# Interface mutations in a minibinder against ribosomal protein uL6

The target was the bacterial large ribosomal subunit protein uL6.

Target sequence: MSRIGKKPITIPTGVEVTITGHSVAIKGPKGTLRREFPAEVKIAKEKDHLVCSIPPESDKAVRAKFGLVRSLLNNMVIGVTKGFTRELEVVGLGYKVKAEGPKVTFNIGYSHPVVFEPPKEVSLKVEPGAKQPGGLDVAARVIVTGIDKQMVGQVAADIRAIKPPCHYKGTGIRYAGEQVRIKEGKKLAA

Starting binder sequence: GDEEEEKLVDLMYEIQDLLEEDEDSKEAKAKVRKFRRRVRKNRGEYAGLFKMIARELSLMAGVN

Modelled complex:
Amino acid sequence: MSRIGKKPITIPTGVEVTITGHSVAIKGPKGTLRREFPAEVKIAKEKDHLVCSIPPESDKAVRAKFGLVRSLLNNMVIGVTKGFTRELEVVGLGYKVKAEGPKVTFNIGYSHPVVFEPPKEVSLKVEPGAKQPGGLDVAARVIVTGIDKQMVGQVAADIRAIKPPCHYKGTGIRYAGEQVRIKEGKKLAA
Amino acid sequence: GDEEEEKLVDLMYEIQDLLEEDEDSKEAKAKVRKFRRRVRKNRGEYAGLFKMIARELSLMAGVN
């Protein structure tokens, strides 16, 4: 039995949890999430808490699934109440980012624009960049929002992967607050 | 092997505790990177499960 994963998950006011077999649906102000979970982990609703349990002395696979299930359930509750947001910074001279409906087009030094279309469960918003003292300006900010933390995280990662930060020039797409170390003494030939 | 996979379970719980305290924990991000490296080398019985966990932890922590 896990010592740490036993903490119950509070069900806030305005959140409804429905457990059907191994499927859990969590409905809140921002929407509804549903997910299937491994049968080895018991999930129960007790008054205003969600409780996960596994047999004592479960093997390593069941204990791993237990920790994963608890974490995913907690994120579902947060997602349908607060939502999840991930901010990216597009850094580079002359870079431009334009939102067109659900799609975002990046003009970031490639021979052609890069168009990114998120899944419908995730929304993208393009915000103005900012000047940075002692560094390259942020050309634009891309805000990734959704109720599913895994999807928000994946979309943010996919966008960053379009042009990961260059450790020599500092250009590219980075997470807000990401520290990108710039190696001095090297220049890219243009 | 089997002992390495037990250590992976322990590391997973350490990461989850850190992320529960601070979703932007730098220590948690470092431990996720360690988790991924060890999963790549793991030839244990549950290698597939730990690869799936590594992906989920990476997404939760915001690690590439």
């Amino acid at each position: 039995m896990s010592r740490i994963g036993k903490k119950p998950i509070t069900i806030p006011t305005g959140v409804e949890v429905t457990i059907t077999g191994h499927s859990v649906a969590i409905k809140g102000p921002k929407g509804t999430l549903r997910r299937e979970f491994p049968a080895e982990v018991k999930i129960a609703k007790e008054k205003d808490h969600l409780v996960c349990s596994i047999p004592p002395e479960s093997d390593k696979a069941v204990r791993a699934k237990f920790g994963l299930v608890r974490s995913l359930l907690n994120n579902m509750v947060i997602g349908v109440t607060k939502g999840f947001t991930r901010e990216l910074e597009v850094v580079g001279l002359g870079y431009k980012v334009k939102a067109e409906g659900p799609k975002v087009t990046f003009n970031i030094g490639y021979s052609h624009p890069v168009v990114f279309e998120p899944p419908k469960e995730v929304s993208l918003k393009v915000e103005p960049g900012a000047k940075q003292p002692g560094g390259l300006d942020v050309a634009a900010r891309v805000i990734v929002t959704g109720i599913d933390k895994q999807m928000v995280g994946q979309v943010a990662a996919d966008i960053r992967a379009i042009k990961p930060p260059c450790h020599y020039k500092g250009t590219g797409i980075r997470y807000a607050g990401e520290q990108v170390r710039i190696k001095e003494g090297k220049k890219l030939a243009a | 092997g089997d002992e390495e996979e037990e250590k992976l379970v322990d590391l997973m719980y350490e990461i989850q505790d850190l992320l529960e305290e601070d979703e932007d924990s730098k220590e948690a991000k470092a431990k996720v990177r360690k988790f991924r490296r060890r999963v790549r080398k793991n030839r244990g019985e549950y290698a597939g499960l730990f690869k799936m966990i590594a992906r989920e932890l990476s997404l939760m922590a915001g690690v590439n």

All structures, and every gain, loss or lack of change in affinity described here, were computed rather than measured.

## Round 1: R55K

R55K, in helix 3 of the binder, left predicted affinity essentially unchanged from the starting design. Neither the arginine nor the lysine kept steady contact with the target, and the swap preserved the positive charge. The neighbouring binder residue E56 gained a hydrogen bond to target Q150, with no evident benefit. The mutation was not kept.

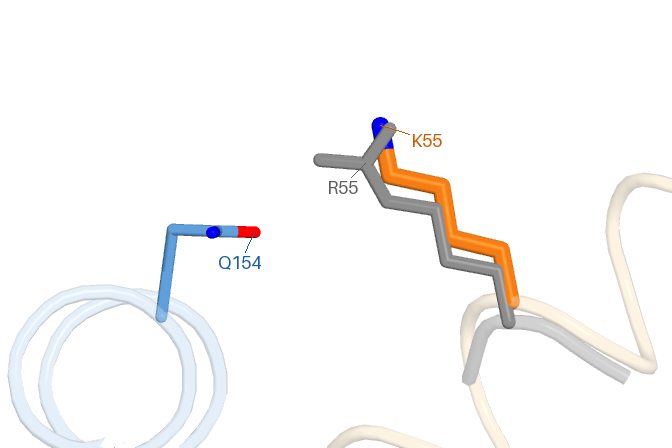
Close-up of R55K with target Q154, showing the old side chain in gray, the new one in orange and the target in blue. Only one of the repeated predictions is pictured each time, with dashes for its possible hydrogen bonds; the description keeps to bonds found in a majority of the models.

## Round 2: E5R

With E5R in helix 1, predicted affinity was much lower. Both side chains lay against target K60, and binder D2 now leaned on that lysine too. The mutation therefore preserved the contact but reversed the charge. Placing an arginine beside a lysine probably replaced attraction with repulsion, and E5 was retained.

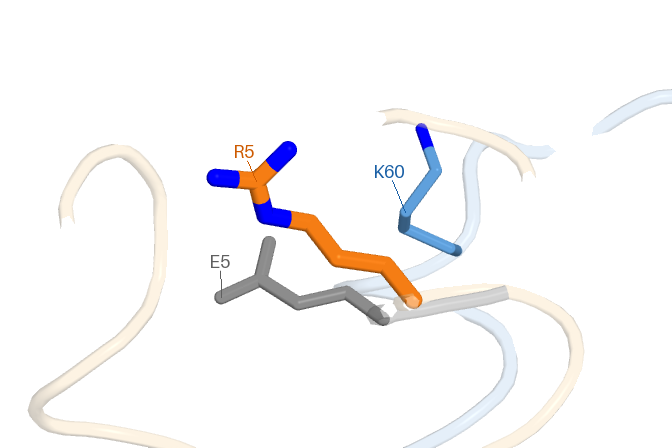
Close-up of E5R with target K60.

## Round 3: D2G

D2G, near the start of helix 1, made little difference to predicted affinity. The aspartate had formed a salt bridge with target K60, which the glycine only grazed. An exposed ion pair at a helix end often contributes little, and binder E5 and E6 may have supplied enough negative charge nearby. The starting sequence remained the best design so far.

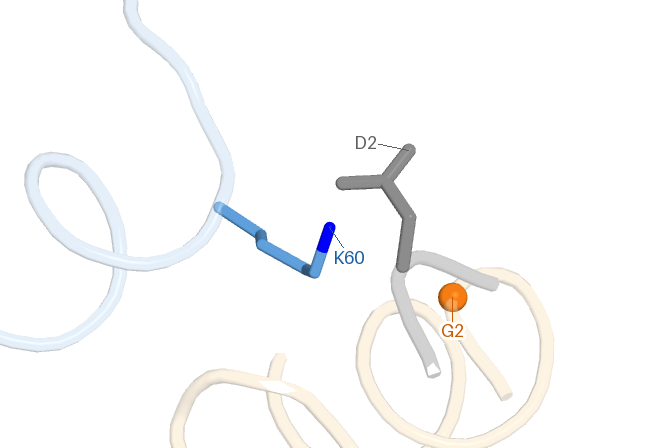
Close-up of D2G with target K60.

## Round 4: E6S and L59M

Combining E6S in helix 1 with L59M in helix 3 gave lower predicted affinity. Binder E6 had rested against target K60 and formed a salt bridge with target R63, whereas the short, neutral serine hardly reached either. At binder position 59, leucine had contacted target Q150 and Q154, and methionine kept only Q150.

Elsewhere, binder V9 gained contact with target A64, while binder E20 lost its salt bridge to target R70. Weaker pairing with the target's basic residues is a plausible cause, but the effects of the two mutations could not be separated. Both were discarded.

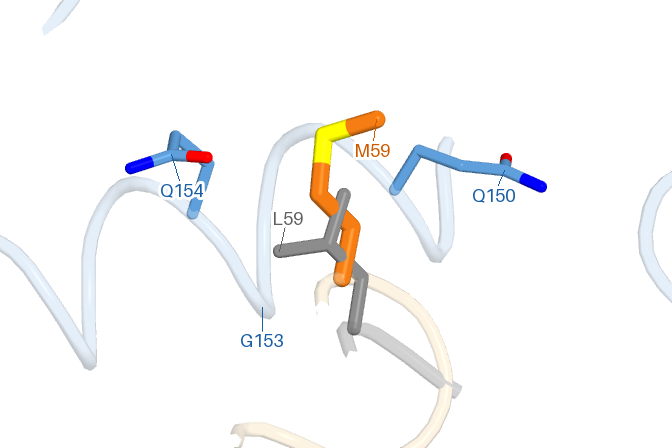
Close-up of L59M with target Q150, G153 and Q154.

## Round 5: F50I

Predicted affinity was far lower after F50I in helix 3. The phenylalanine ring had covered target A64, but the shorter isoleucine made no stable contact with the target. Binder V9 and L49 came into contact with A64 instead, and binder E56 gained a hydrogen bond to target N75. Binder L59 lost contact with target Q154, and binder K29 no longer sat near the like-charged target R86.

An alanine leaves room on a helix surface for a large partner, so the reach of the ring probably mattered, and it may also have supported the binder's own core. F50 stayed.

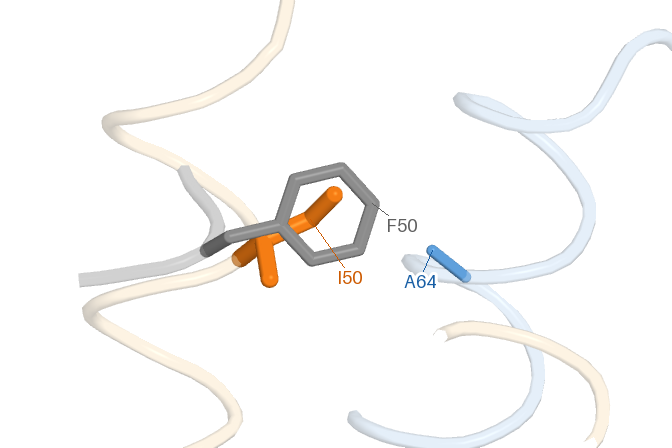
Close-up of F50I with target A64.

## Round 6: M12D and E23Y

The pair M12D, in helix 1, and E23Y, in the following loop, resulted in lower predicted affinity. Binder M12 had sat against target A64, which the aspartate scarcely touched. Binder position 23 remained peripheral, with glutamate brushing target K149 and tyrosine brushing target F84 and K149. Binder Q16 exchanged its hydrogen bond to the backbone of target G67 for one to target S71, and binder L59 lost contact with target Q154.

A short, charged side chain is a poor match for a nonpolar patch, which makes M12D the likelier cause, although it was not tested alone. Neither mutation was carried forward.

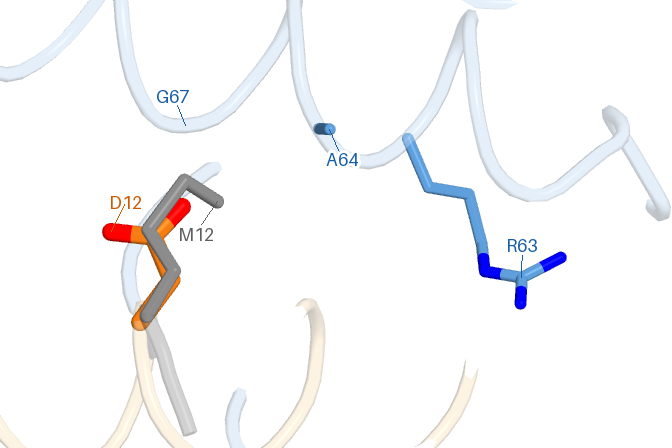
Close-up of M12D with target R63, A64 and G67.

## Round 7: D17A

D17A in helix 1 had no appreciable effect on predicted affinity. The aspartate had touched target I4, while the alanine made no lasting contact. A carboxylate offers little to a hydrophobic side chain, which may explain why this contact was dispensable. The best design so far did not change.

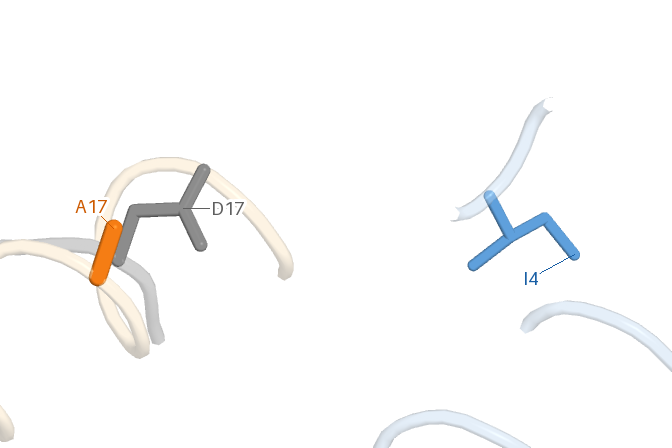
Close-up of D17A with target I4.

## Round 8: Y46D and E56D

Predicted affinity was higher with Y46D, in the loop before helix 3, together with E56D, in that helix. Binder Y46 had lain across target K60 and A61, and the aspartate replaced this packing with a salt bridge to K60. Binder D56 preserved the glutamate's contact with target L68 and added hydrogen bonds to target S71 and N75.

Binder D2, M12 and M52 gained contacts with target K60, G67 and L68, respectively. Binder K29 moved away from target R86, and binder L59 lost contact with target Q154. Both aspartates found chemically suitable partners, so either or both could have produced the gain. The double mutant became the best design so far.

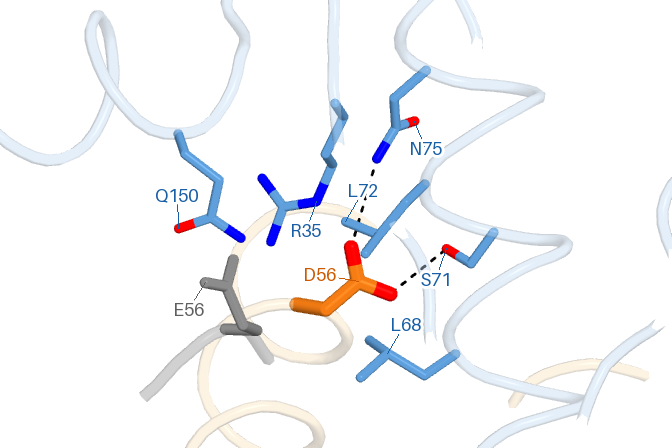
Close-up of E56D with target R35, L68, S71, L72, N75 and Q150.

## Round 9: Y13F

Y13F in helix 1 gave about the same predicted affinity as the round 8 design. The tyrosine had hydrogen-bonded to the backbone of target R63 and G67 while nestling against F66 and G67. Phenylalanine, lacking the hydroxyl, lost those bonds but contacted target K6, R63, F66 and G67. Ring packing apparently made up for the lost bonds, or they had added little. Y13 was retained.

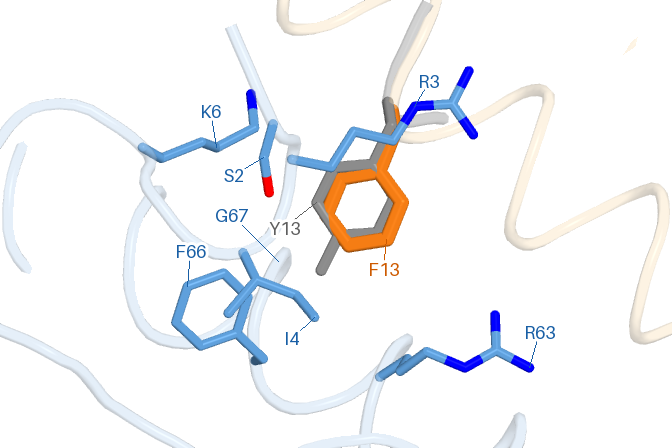
Close-up of Y13F with target S2, R3, I4, K6, R63, F66 and G67.

## Round 10: Q16M

For Q16M in helix 1, predicted affinity was lower. The glutamine's hydrogen bond to the backbone of target G67 gave way to methionine contacts with target I4, G67, L68 and S71. Binder E20 gained contact with target I4 and a salt bridge to target K7, but the contacts that binder D2, M12 and M52 had acquired in round 8 disappeared.

The long, flexible methionine may have fitted only at a cost to its neighbours, though the contacts alone did not explain the decline. The mutation was dropped.

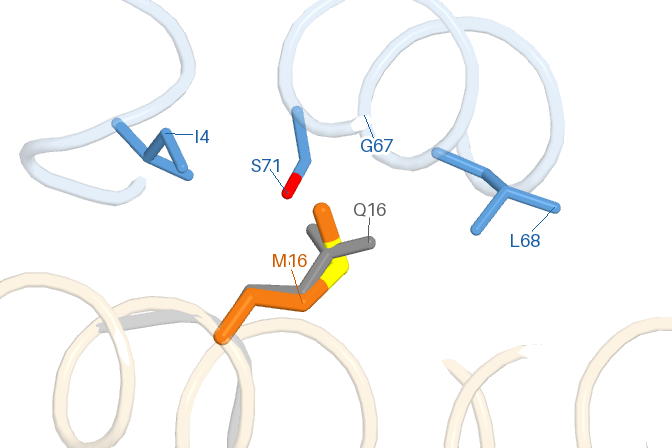
Close-up of Q16M with target I4, G67, L68 and S71, with the old binder superimposed on the new pose.

## Round 11: I53R

I53R in helix 3 led to much lower predicted affinity. The isoleucine had fitted against target A64 and L68, in the nonpolar middle of the interface. The arginine variant could not be placed reliably on the target, so its contacts could not be interpreted. Burying a long, charged side chain there, on a target face already rich in positive charge, was probably costly. I53 was kept.

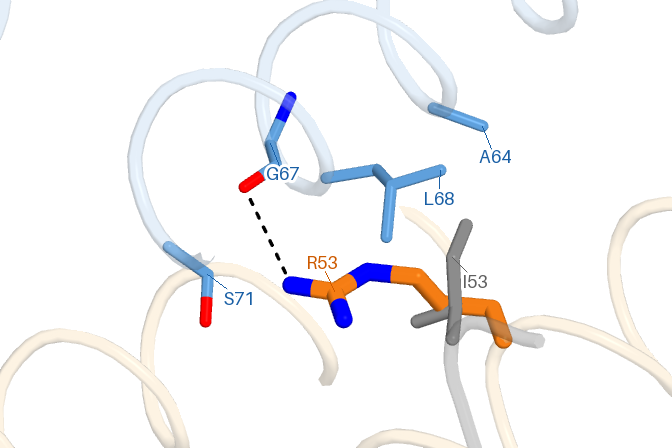
Close-up of I53R with target A64, G67, L68 and S71.

## Round 12: Q16S

Predicted affinity was also much lower with Q16S. Serine at this helix 1 position touched target I4 but did not reproduce the glutamine's hydrogen bond to the backbone of target G67. A hydrogen bond between binder R55 and target Q150 was lost as well. Serine was probably too small to replace that backbone bond with useful packing, and the round 8 design remained the best design so far.

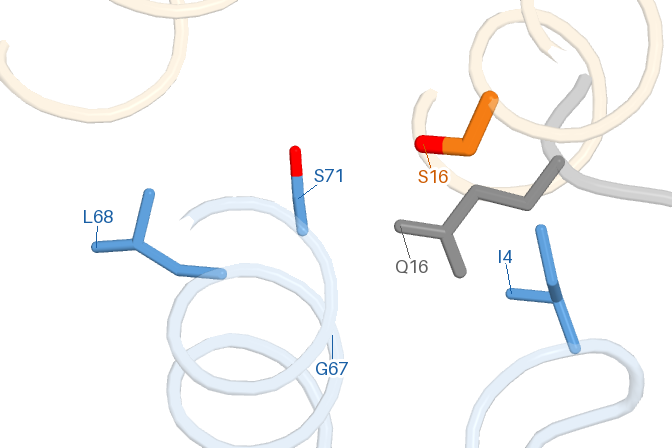
Close-up of Q16S with target I4, G67, L68 and S71.

## Round 13: Q16L

Q16L produced higher predicted affinity. Leucine gave up the hydrogen bond to the backbone of target G67 and settled against target I4 and G67. Binder E20 gained contact with I4 and a salt bridge to target K7, and binder D56 formed a hydrogen bond to target Q150. Binder M12, F50 and M52 lost contacts with target G67, A64 and L68, respectively.

Methionine had also reached I4 and G67 and brought the same E20 contacts, so neither these nor hydrophobicity alone explained the gain. Leucine's compact, branched shape may have suited a space that serine underfilled and methionine fitted awkwardly. Q16L was added to the best design so far.

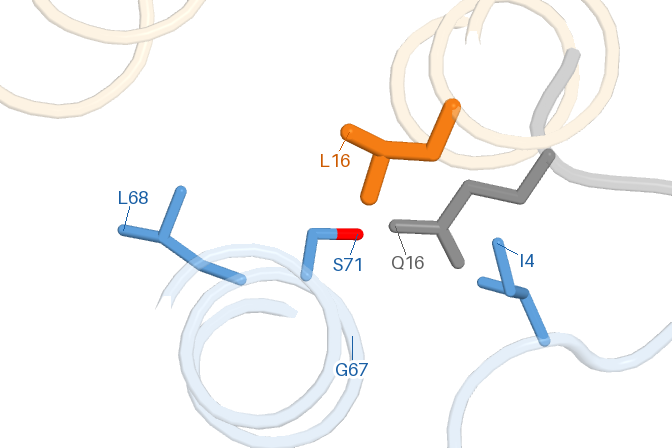
Close-up of Q16L with target I4, G67, L68 and S71.

## Round 14: M12Q

Introducing M12Q in helix 1 resulted in lower predicted affinity. Methionine's nonpolar contact with target A64 became a hydrogen bond to that residue's backbone. Binder F50 regained contact with A64, and binder I53 with target A64 and L68. However, binder E20 lost its salt bridge to target R70, binder D56 its hydrogen bond to target Q150, and binder L59 its contact with target Q154.

The new bond may not have repaid the cost of burying a polar amide. Together with round 6, this suggested a preference for a nonpolar side chain at binder position 12, and M12 stayed.

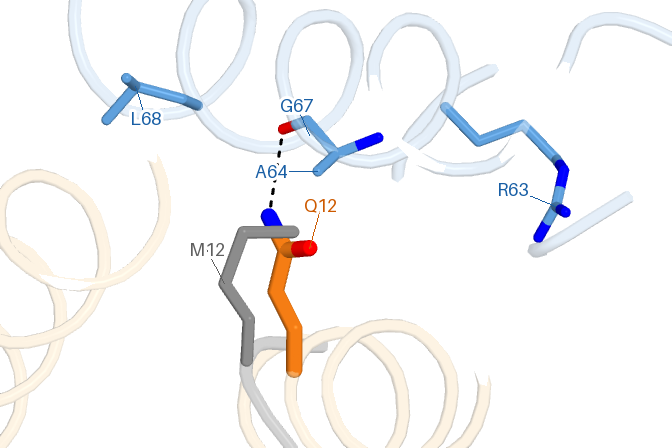
Close-up of M12Q with target R63, A64, G67 and L68.

## Round 15: D56Y

With D56Y in helix 3, predicted affinity was higher. In the round 13 design, binder D56 had formed a salt bridge with target R35 and a hydrogen bond to target Q150. Tyrosine gave these up, but lay against target L68, S71, L72 and Q150 and hydrogen-bonded to S71 and N75. Binder M12 gained contacts with target G67 and L68, and binder F50 with target A64, while binder M60 lost contact with target L72.

Tyrosine probably suited this mixed surface because its ring could cover the leucines while its hydroxyl reached polar partners. The mutation was kept.

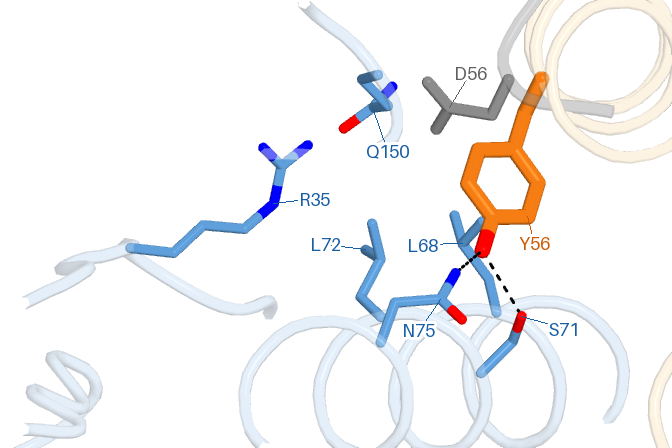
Close-up of D56Y with target R35, L68, S71, L72, N75 and Q150.

## Final design and target preferences

The round 15 design was the best overall, carrying Q16L, Y46D and E56Y, the last by way of aspartate. Its predicted affinity was much higher than that of the starting design, and its interface was modelled with confidence.

Final binder sequence: GDEEEEKLVDLMYEILDLLEEDEDSKEAKAKVRKFRRRVRKNRGEDAGLFKMIARYLSLMAGVN

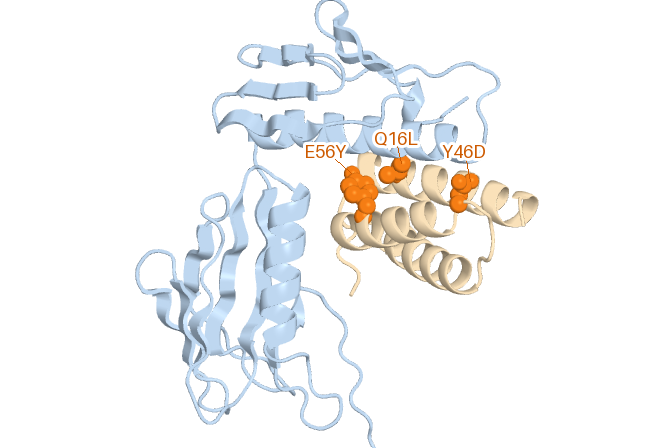
The final complex, with the target in pale blue, the binder in pale orange and the side chains that differ from the start as orange spheres.

The predictions favored a nonpolar centre over target A64, G67 and L68, supplied by binder M12, F50 and I53. Beside it, they favored leucine at binder position 16, against target I4 and G67, and tyrosine at position 56, spanning target L68, S71, L72 and N75. Tyrosine and phenylalanine served about equally at binder position 13.

Around this centre, the modelled interface paired acidic binder residues with basic target residues: E5, E45 and D46 with target K60, E6 with target R63, and E20 with target K7 and R70. Of these, only position 5 was changed on its own. Binder positions 2, 17 and 55 tolerated the substitutions tried.

The predictions argued against a positive charge at binder positions 5 and 53, a polar side chain at 12, isoleucine in place of the ring at 50, and serine or methionine at 16.